A methionine, with its flexible, oily side chain, sat in the middle of the binding site on this Streptomyces acyl carrier protein. A leucine and two isoleucines lay beside it, and polar and charged residues bordered the patch.

Target sequence: MKLEEVVSDVIQIPVGEVDDNLGPVRDARWTSLKQMQLIIALEERYGTSFSRQDVRAMKTVGAVREVLRSKGVSAA

Starting minibinder, 75 residues: SARVIALVEELISKVPEKHRPALRQALQDWKDADDPGDHNVWKPLFKVINRVLKEDPIPVYIRIIEQIAHAILYD

The predicted pose of the binder on its target:
């Protein structure tokens, strides 16, 4: 499943509005609750586990993509 | 950490009894952990909290849960 689709589903932002610069700073719909939900959903859907450092780096969709890439996960 | 405990206890006091045992256990497990900010520590607690929202998306619960999430992530 493509990363943009996972983000759209969890954060509830239309997939056409999901780009690599989207994050909680740019969009208030990305609340702390949604951030925690996204972390759980990403681990479940991609079969991976995040460290504390990984979670702290997840400030945008682009940062999430890079964390997943660093773990060998294809999210394209 | 004391703020997360207080907020989860407030949530417990407001939810139906069916949610209370799991929330109490998850809170205790979180309190016993060495690193409460680690996602492996807060994730089990948050999964129980998410079940409350899934079953009962009431604005009072949502408000408390947002505060819990913020405290765990940023406190």
């Amino acid at each position: 499943m493509k990363l943009e689709e996972v983000v759209s589903d969890v954060i509830q932002i239309p997939v056409g509005e999901v780009d690599d610069n989207l994050g909680p700073v740019r969009d208030a719909r990305w609340t702390s609750l949604k951030q925690m939900q996204l972390i759980i959903a990403l681990e479940e859907r991609y079969g991976t586990s995040f460290s504390r450092q990984d979670v702290r780096a997840m400030k945008t969709v682009g940062a999430v993509r890079e964390v997943l890439r660093s773990k060998g996960v294809s999210a394209a | 950490s004391a703020r997360v405990i207080a907020l989860v206890e407030e949530l417990i006091s407001k939810v139906p009894e069916k949610h209370r045992p799991a929330l109490r256990q998850a809170l205790q497990d979180w309190k016993d952990a060495d690193d409460p900010g680690d996602h492996n520590v807060w994730k089990p607690l948050f999964k129980v909290i998410n079940r409350v929202l899934k079953e009962d998306p009431i604005p009072v619960y949502i408000r408390i849960i947002e505060q819990i999430a913020h405290a765990i992530l940023y406190d």

All structures and binding effects described here were computed, and would need confirming by experiment.

The starting binder met the target with its third and fourth helices. Its Trp42, Phe46, Ala69, Ile72 and Leu73 surrounded that methionine, Met36, while its Lys43 formed a salt bridge with the target's Glu43. Each mutant of the binder was made from, and compared with, the best design so far, called the reference.

F46M+E66D left computed binding about level. On helix 3, Phe46 had lain against the target's Leu33, Met36, Gln37 and Ile40, whereas methionine reached only Met36. On helix 4, the shorter Asp66 gave up a hydrogen bond to the target's Thr31 but bonded to the backbone of Ser32 as well as Leu33. Neither mutation was kept.

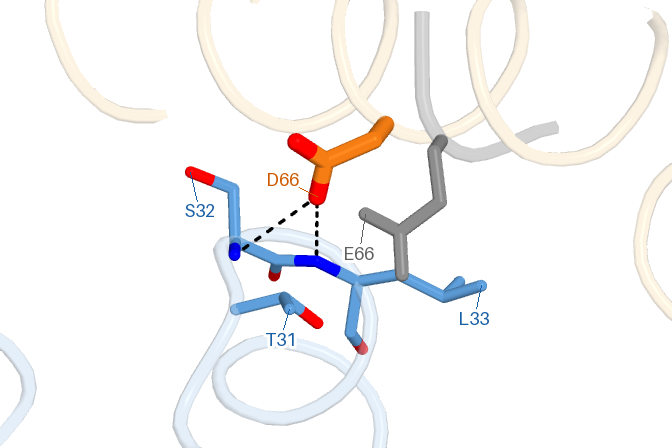
E66D beside Thr31, Ser32 and Leu33, with the old side chain gray, the new one orange and the target's residues blue. Each close-up shows one of several predicted models, with close polar atoms joined by dashes; the text counts only contacts that most of the models share.

I72F was predicted to boost binding greatly. On helix 4, isoleucine had touched only the target's Met36. Phenylalanine also lay against Arg52, and its backbone hydrogen-bonded to Arg52 and Arg56. An aromatic ring offers a broad face to an arginine, which may have helped anchor this end of the helix. The binder's Gly37 gained a backbone bond to Arg52 too, and this mutant became the reference.

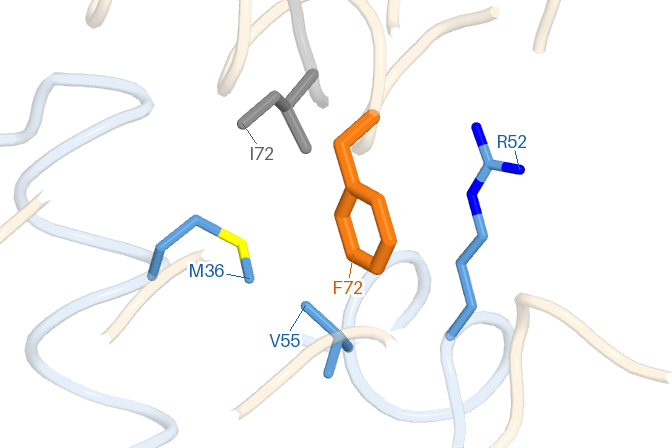
I72F with the target's Met36, Arg52 and Val55.

With W30Y, predicted binding was weaker. Trp30, on helix 2, had only grazed the target's Arg52, and tyrosine made no lasting contact. The binder's Gly37 and Trp42 lost hydrogen bonds to the target, so the larger ring may have supported the interface from behind. Trp30 stayed.

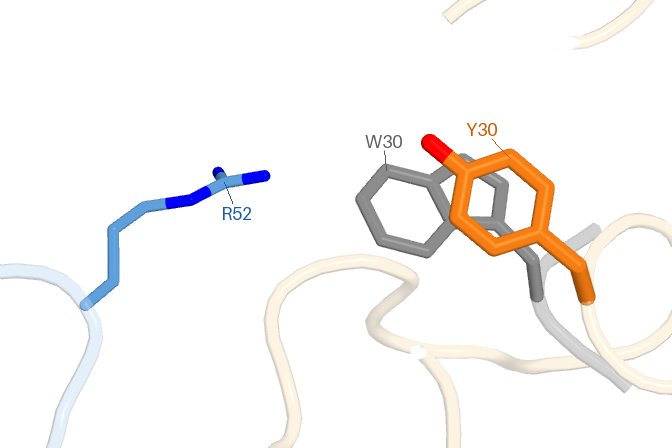
W30Y and the target's Arg52.

H39L sent computed binding sharply down. On helix 3, histidine had rested on the target's Ser49, while leucine met Ile39 and Glu43. The binder's Trp42 lost touch with Ile39 and Ile40, and Gly37 lost its bond to Arg52. Leucine perhaps competed with the tryptophan for the same surface, and the mutant was set aside.

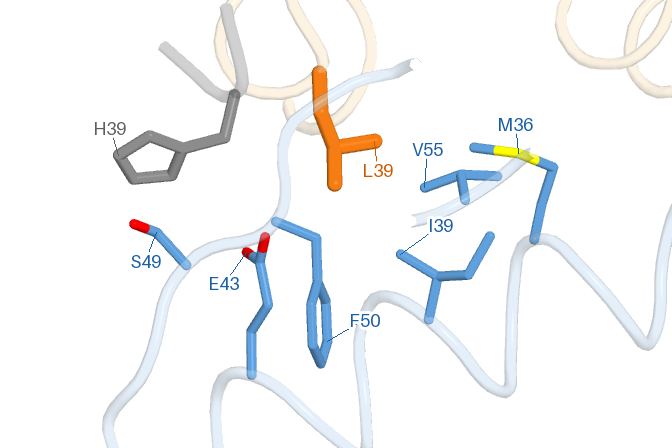
H39L among target residues including Ile39, Glu43 and Ser49.

H39L+N50L+E66D was predicted to be harmless, though no improvement. This time Leu39 lay against the target's Phe50, Ser51, Arg52 and Val55. Leu50, on helix 3, replaced a hydrogen bond to the target's Gln37 with packing, and Asp66 kept the backbone bonds but let go of Thr31. Either leucine's different placement or the accompanying mutations could have offset the cost of H39L. The reference stood.

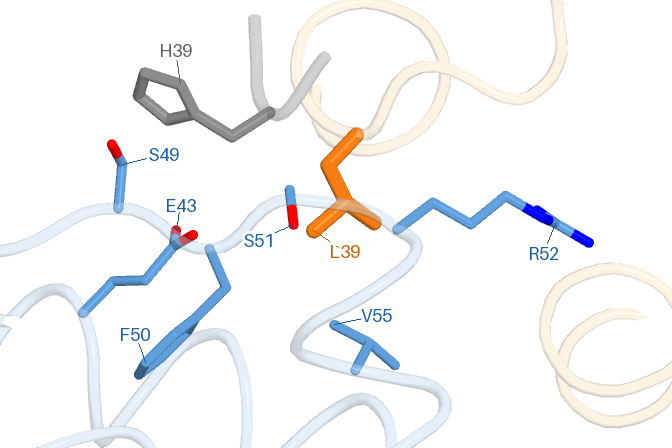
H39L with target residues including Phe50, Ser51, Arg52 and Val55.

F72H+L73M was predicted to diminish binding severely. His72 merely brushed the target's Met36, and Met73 kept Met36 but lost Ser32, Gln35 and Val55. The backbone bonds from these positions to the target's arginines vanished, suggesting that the end of helix 4 had come loose. Both mutations were dropped.

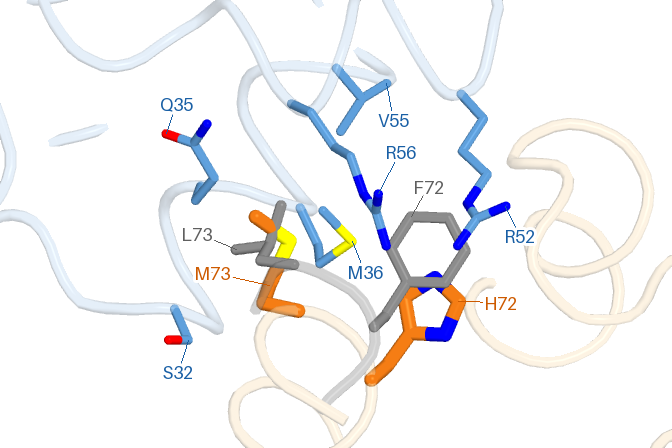
F72H+L73M near target residues including Met36, Arg52, Val55 and Arg56.

For G37D+E66S+F72D, predicted binding was far weaker. The binder could not be placed reliably on the target, so there were no contacts to explain the loss. All three replaced residues had hydrogen-bonded to the target, and all three were retained.

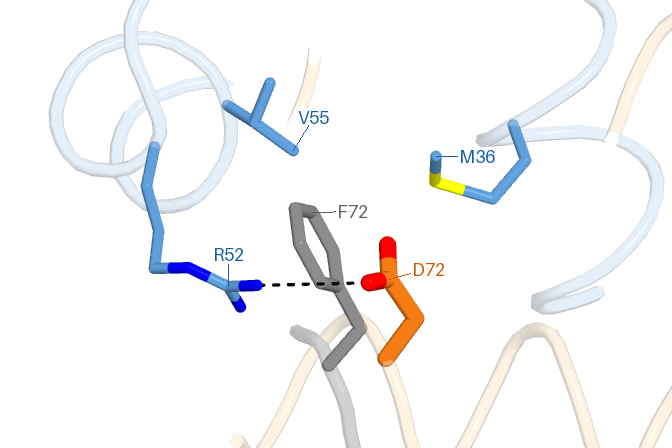
F72D with the target's Met36, Arg52 and Val55.

Computed binding went up with H39L+W42F+I65A, and the binder shifted on the target. Trp42 had spread across the target's Met36, Ile39, Ile40, Glu43, Phe50 and Val55, but the smaller Phe42 touched only Met36. Leu39 now met the target's Met36, Phe50 and Ser51, and Ala65, on helix 4, still reached Leu33. The smaller ring may have made room for leucine, although no mutant tested this separately. All three mutations entered the reference.

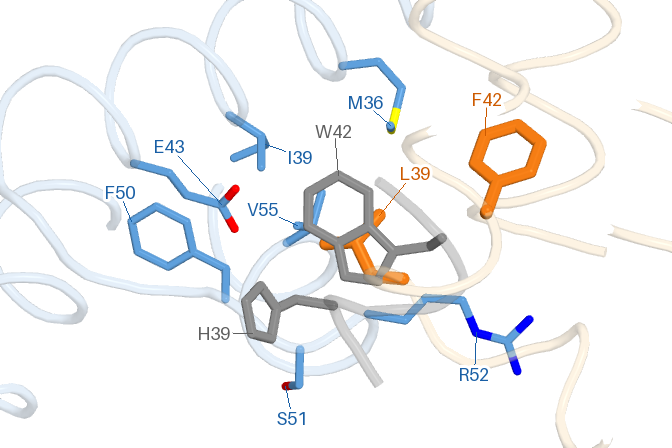
H39L+W42F among target residues including Met36, Phe50 and Ser51.

F72L+L73I+Y74F brought computed binding down steeply and was discarded. The backbone bonds from positions 72 and 73 survived, but Leu72 no longer lay against the target's Arg52, and Phe74 only skimmed Arg56, where tyrosine had rested. Ile73 kept leucine's contacts, so poorer packing against the arginines seemed the likelier cause.

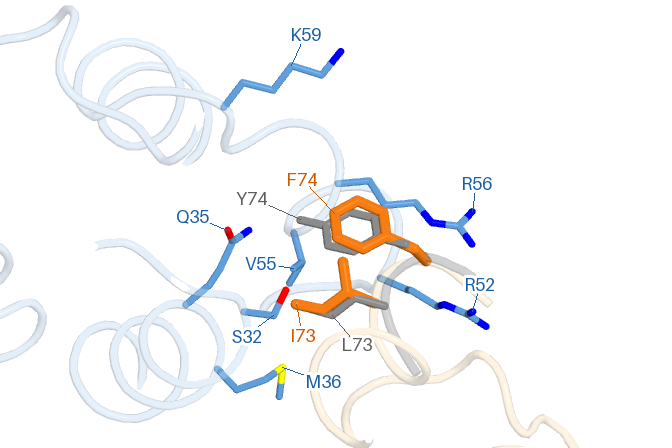
L73I+Y74F near target residues including Gln35, Met36, Val55 and Arg56.

F46L was predicted to be harmful. Leucine held on to the target's Met36 and Ile40 but lost Leu33 and Gln37, and the binder's Leu53 also parted from Leu33. Although hydrophobic, the branched side chain apparently fitted this stretch less well. Phe46 remained.

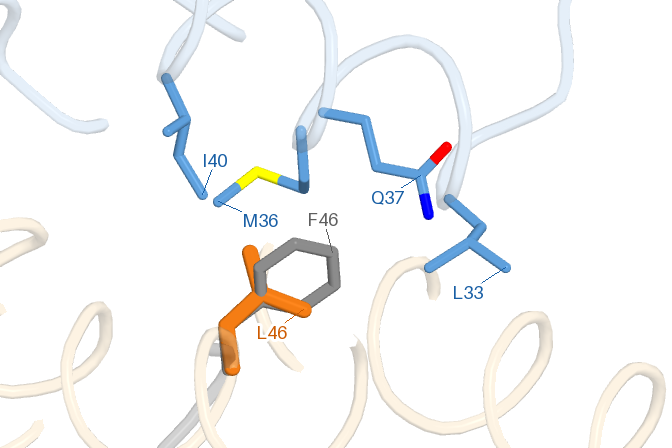
F46L with the target's Leu33, Met36, Gln37 and Ile40.

P57A made little difference to predicted binding and was not adopted. Neither proline nor alanine at this loop position had any persistent contact with the target.

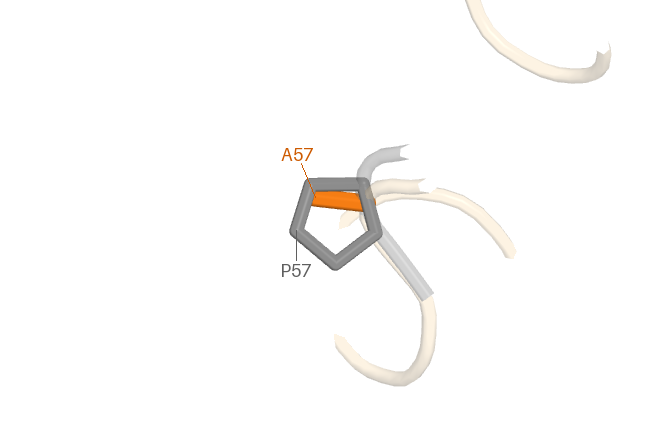
P57A, with no target residue close enough to be drawn.

Under L53A+A65M, computed binding held steady. Shortening residue 53, on helix 3, removed its contact with the target's Leu33, while Met65 maintained one and the binder's Ile62 gained one. These changes around Leu33 may have balanced out. The reference did not change.

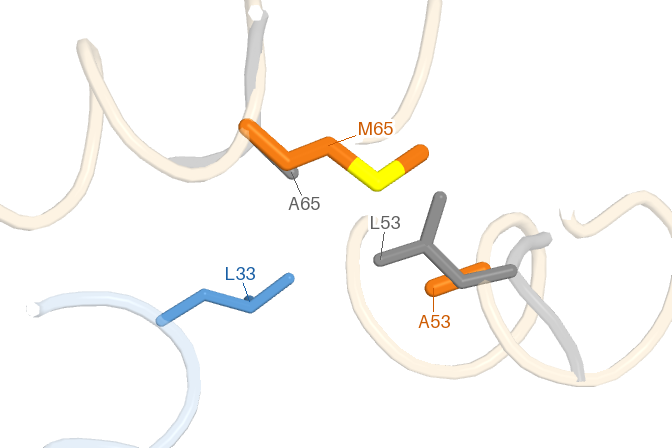
L53A+A65M beside the target's Leu33.

Predicted binding was weaker for K47F+D75Y. Phe47, on helix 3, touched the target's Ile40 just as lysine had, and Tyr75 lost the terminal aspartate's faint contact with Arg56. The binder's Leu39 also moved from the target's Met36, Phe50 and Ser51 to Ile39. The contacts did not reveal which mutation was responsible, and neither was kept.

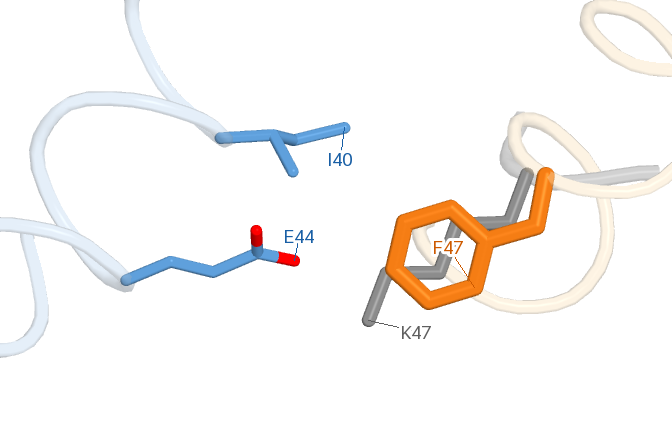
K47F with the target's Ile40 and Glu44.

G37S was predicted to be harmless. In this binder loop, serine only grazed the target's Arg52, as glycine had done since the binder shifted. With nothing gained overall, glycine stayed.

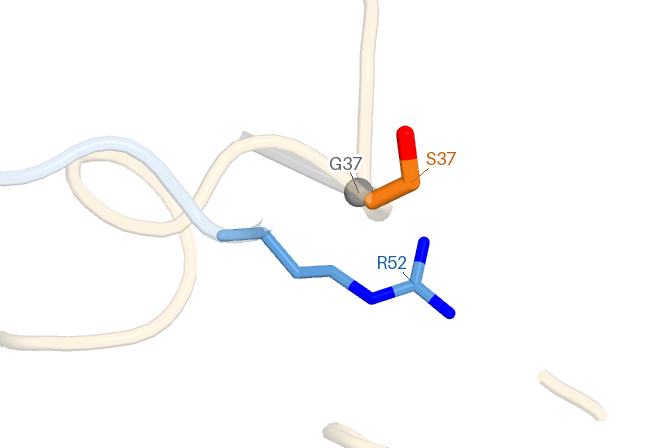
G37S and the target's Arg52.

F46L+F72D+D75R was predicted to diminish binding greatly. Leu46 again lost the target's Leu33 and Gln37. Asp72 formed a salt bridge with Arg52 in place of phenylalanine's packing and backbone bond, while Arg75 brought a like charge close to that same target arginine. The salt bridge was apparently too little compensation, and the mutant was rejected.

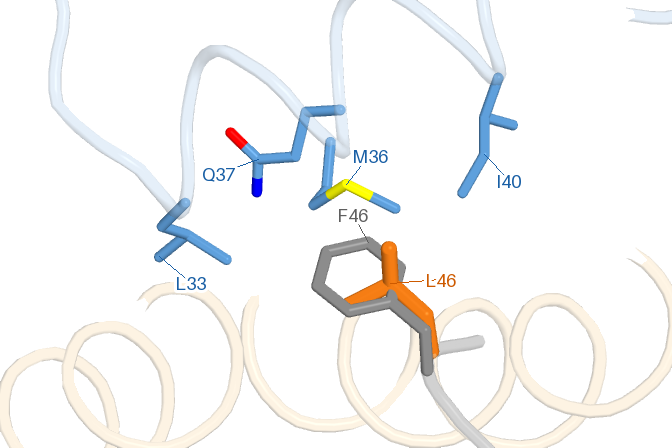
F46L beside the target's Leu33, Met36, Gln37 and Ile40.

With N50L+E66D, predicted binding was stronger. Leu50 gave up asparagine's hydrogen bond to the target's Gln37 but still leaned on it. In the reference, Glu66 had only rested against the target's Thr31 and Leu33, whereas Asp66 hydrogen-bonded to the backbone of Ser32 and Leu33. A carboxylate suits the free backbone NH groups at the start of a helix, which plausibly contributed, though neither mutation was tried alone. The pair joined the reference.

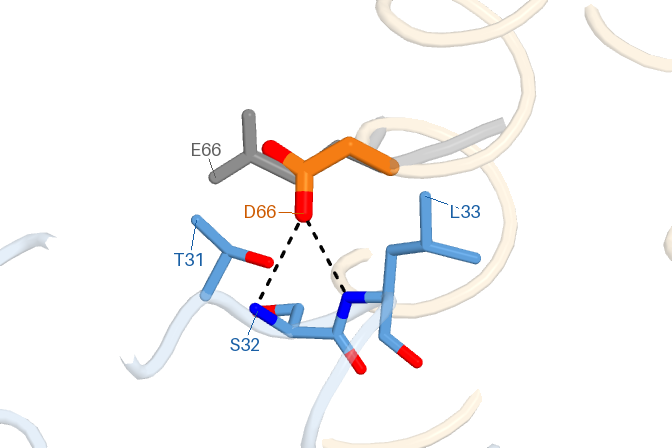
E66D with the target's Thr31, Ser32 and Leu33.

E55K left computed binding essentially unchanged and was not carried forward. Neither side chain at this helix 3 position engaged the target, which probably explained why reversing the charge mattered so little.

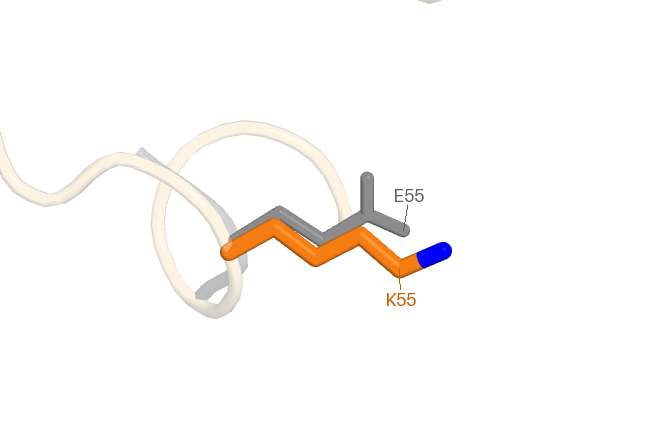
E55K, with no target residue near enough to show.

The best design overall carried H39L+W42F+N50L+I65A+E66D+I72F, and its predicted binding was far stronger than that of the start.

Final sequence: SARVIALVEELISKVPEKHRPALRQALQDWKDADDPGDLNVFKPLFKVILRVLKEDPIPVYIRIADQIAHAFLYD

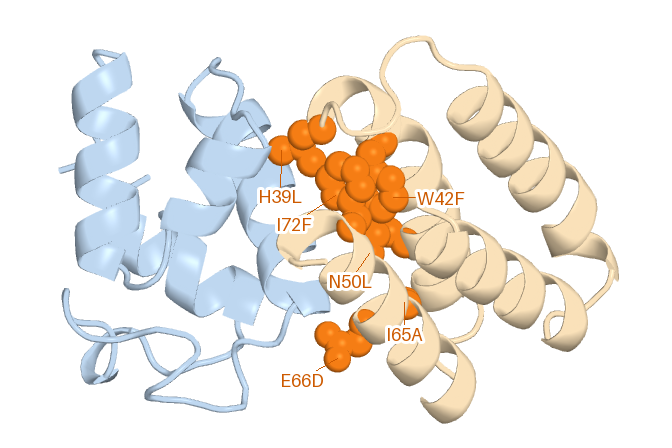
The final complex, with the target pale blue, the binder pale orange and side chains that differ from the start as orange spheres.

The predictions favored a binder that covered the target's Met36 and Leu33 with hydrophobic side chains, here Leu39, Phe42, Phe46 and Leu53 on helix 3 and Ala69 and Leu73 on helix 4. The clearest preference was for phenylalanine at binder position 72, against the target's Arg52, with Leu73 and Tyr74 engaging Arg56 alongside it. At the edges, the favored design set Asp66 against the backbone of the target's Ser32 and Leu33, Leu50 on Gln37, and Lys43 opposite Glu43. Leucine at binder position 39 depended on context, being costly alone and favored only together with Phe42 and Ala65.

The predictions argued against leucine at binder position 46, tyrosine in place of Trp30, and K47F+D75Y. They most consistently disfavored mutants that replaced Phe72, each of which also carried other mutations, even when the replacement offered the target's Arg52 a salt bridge.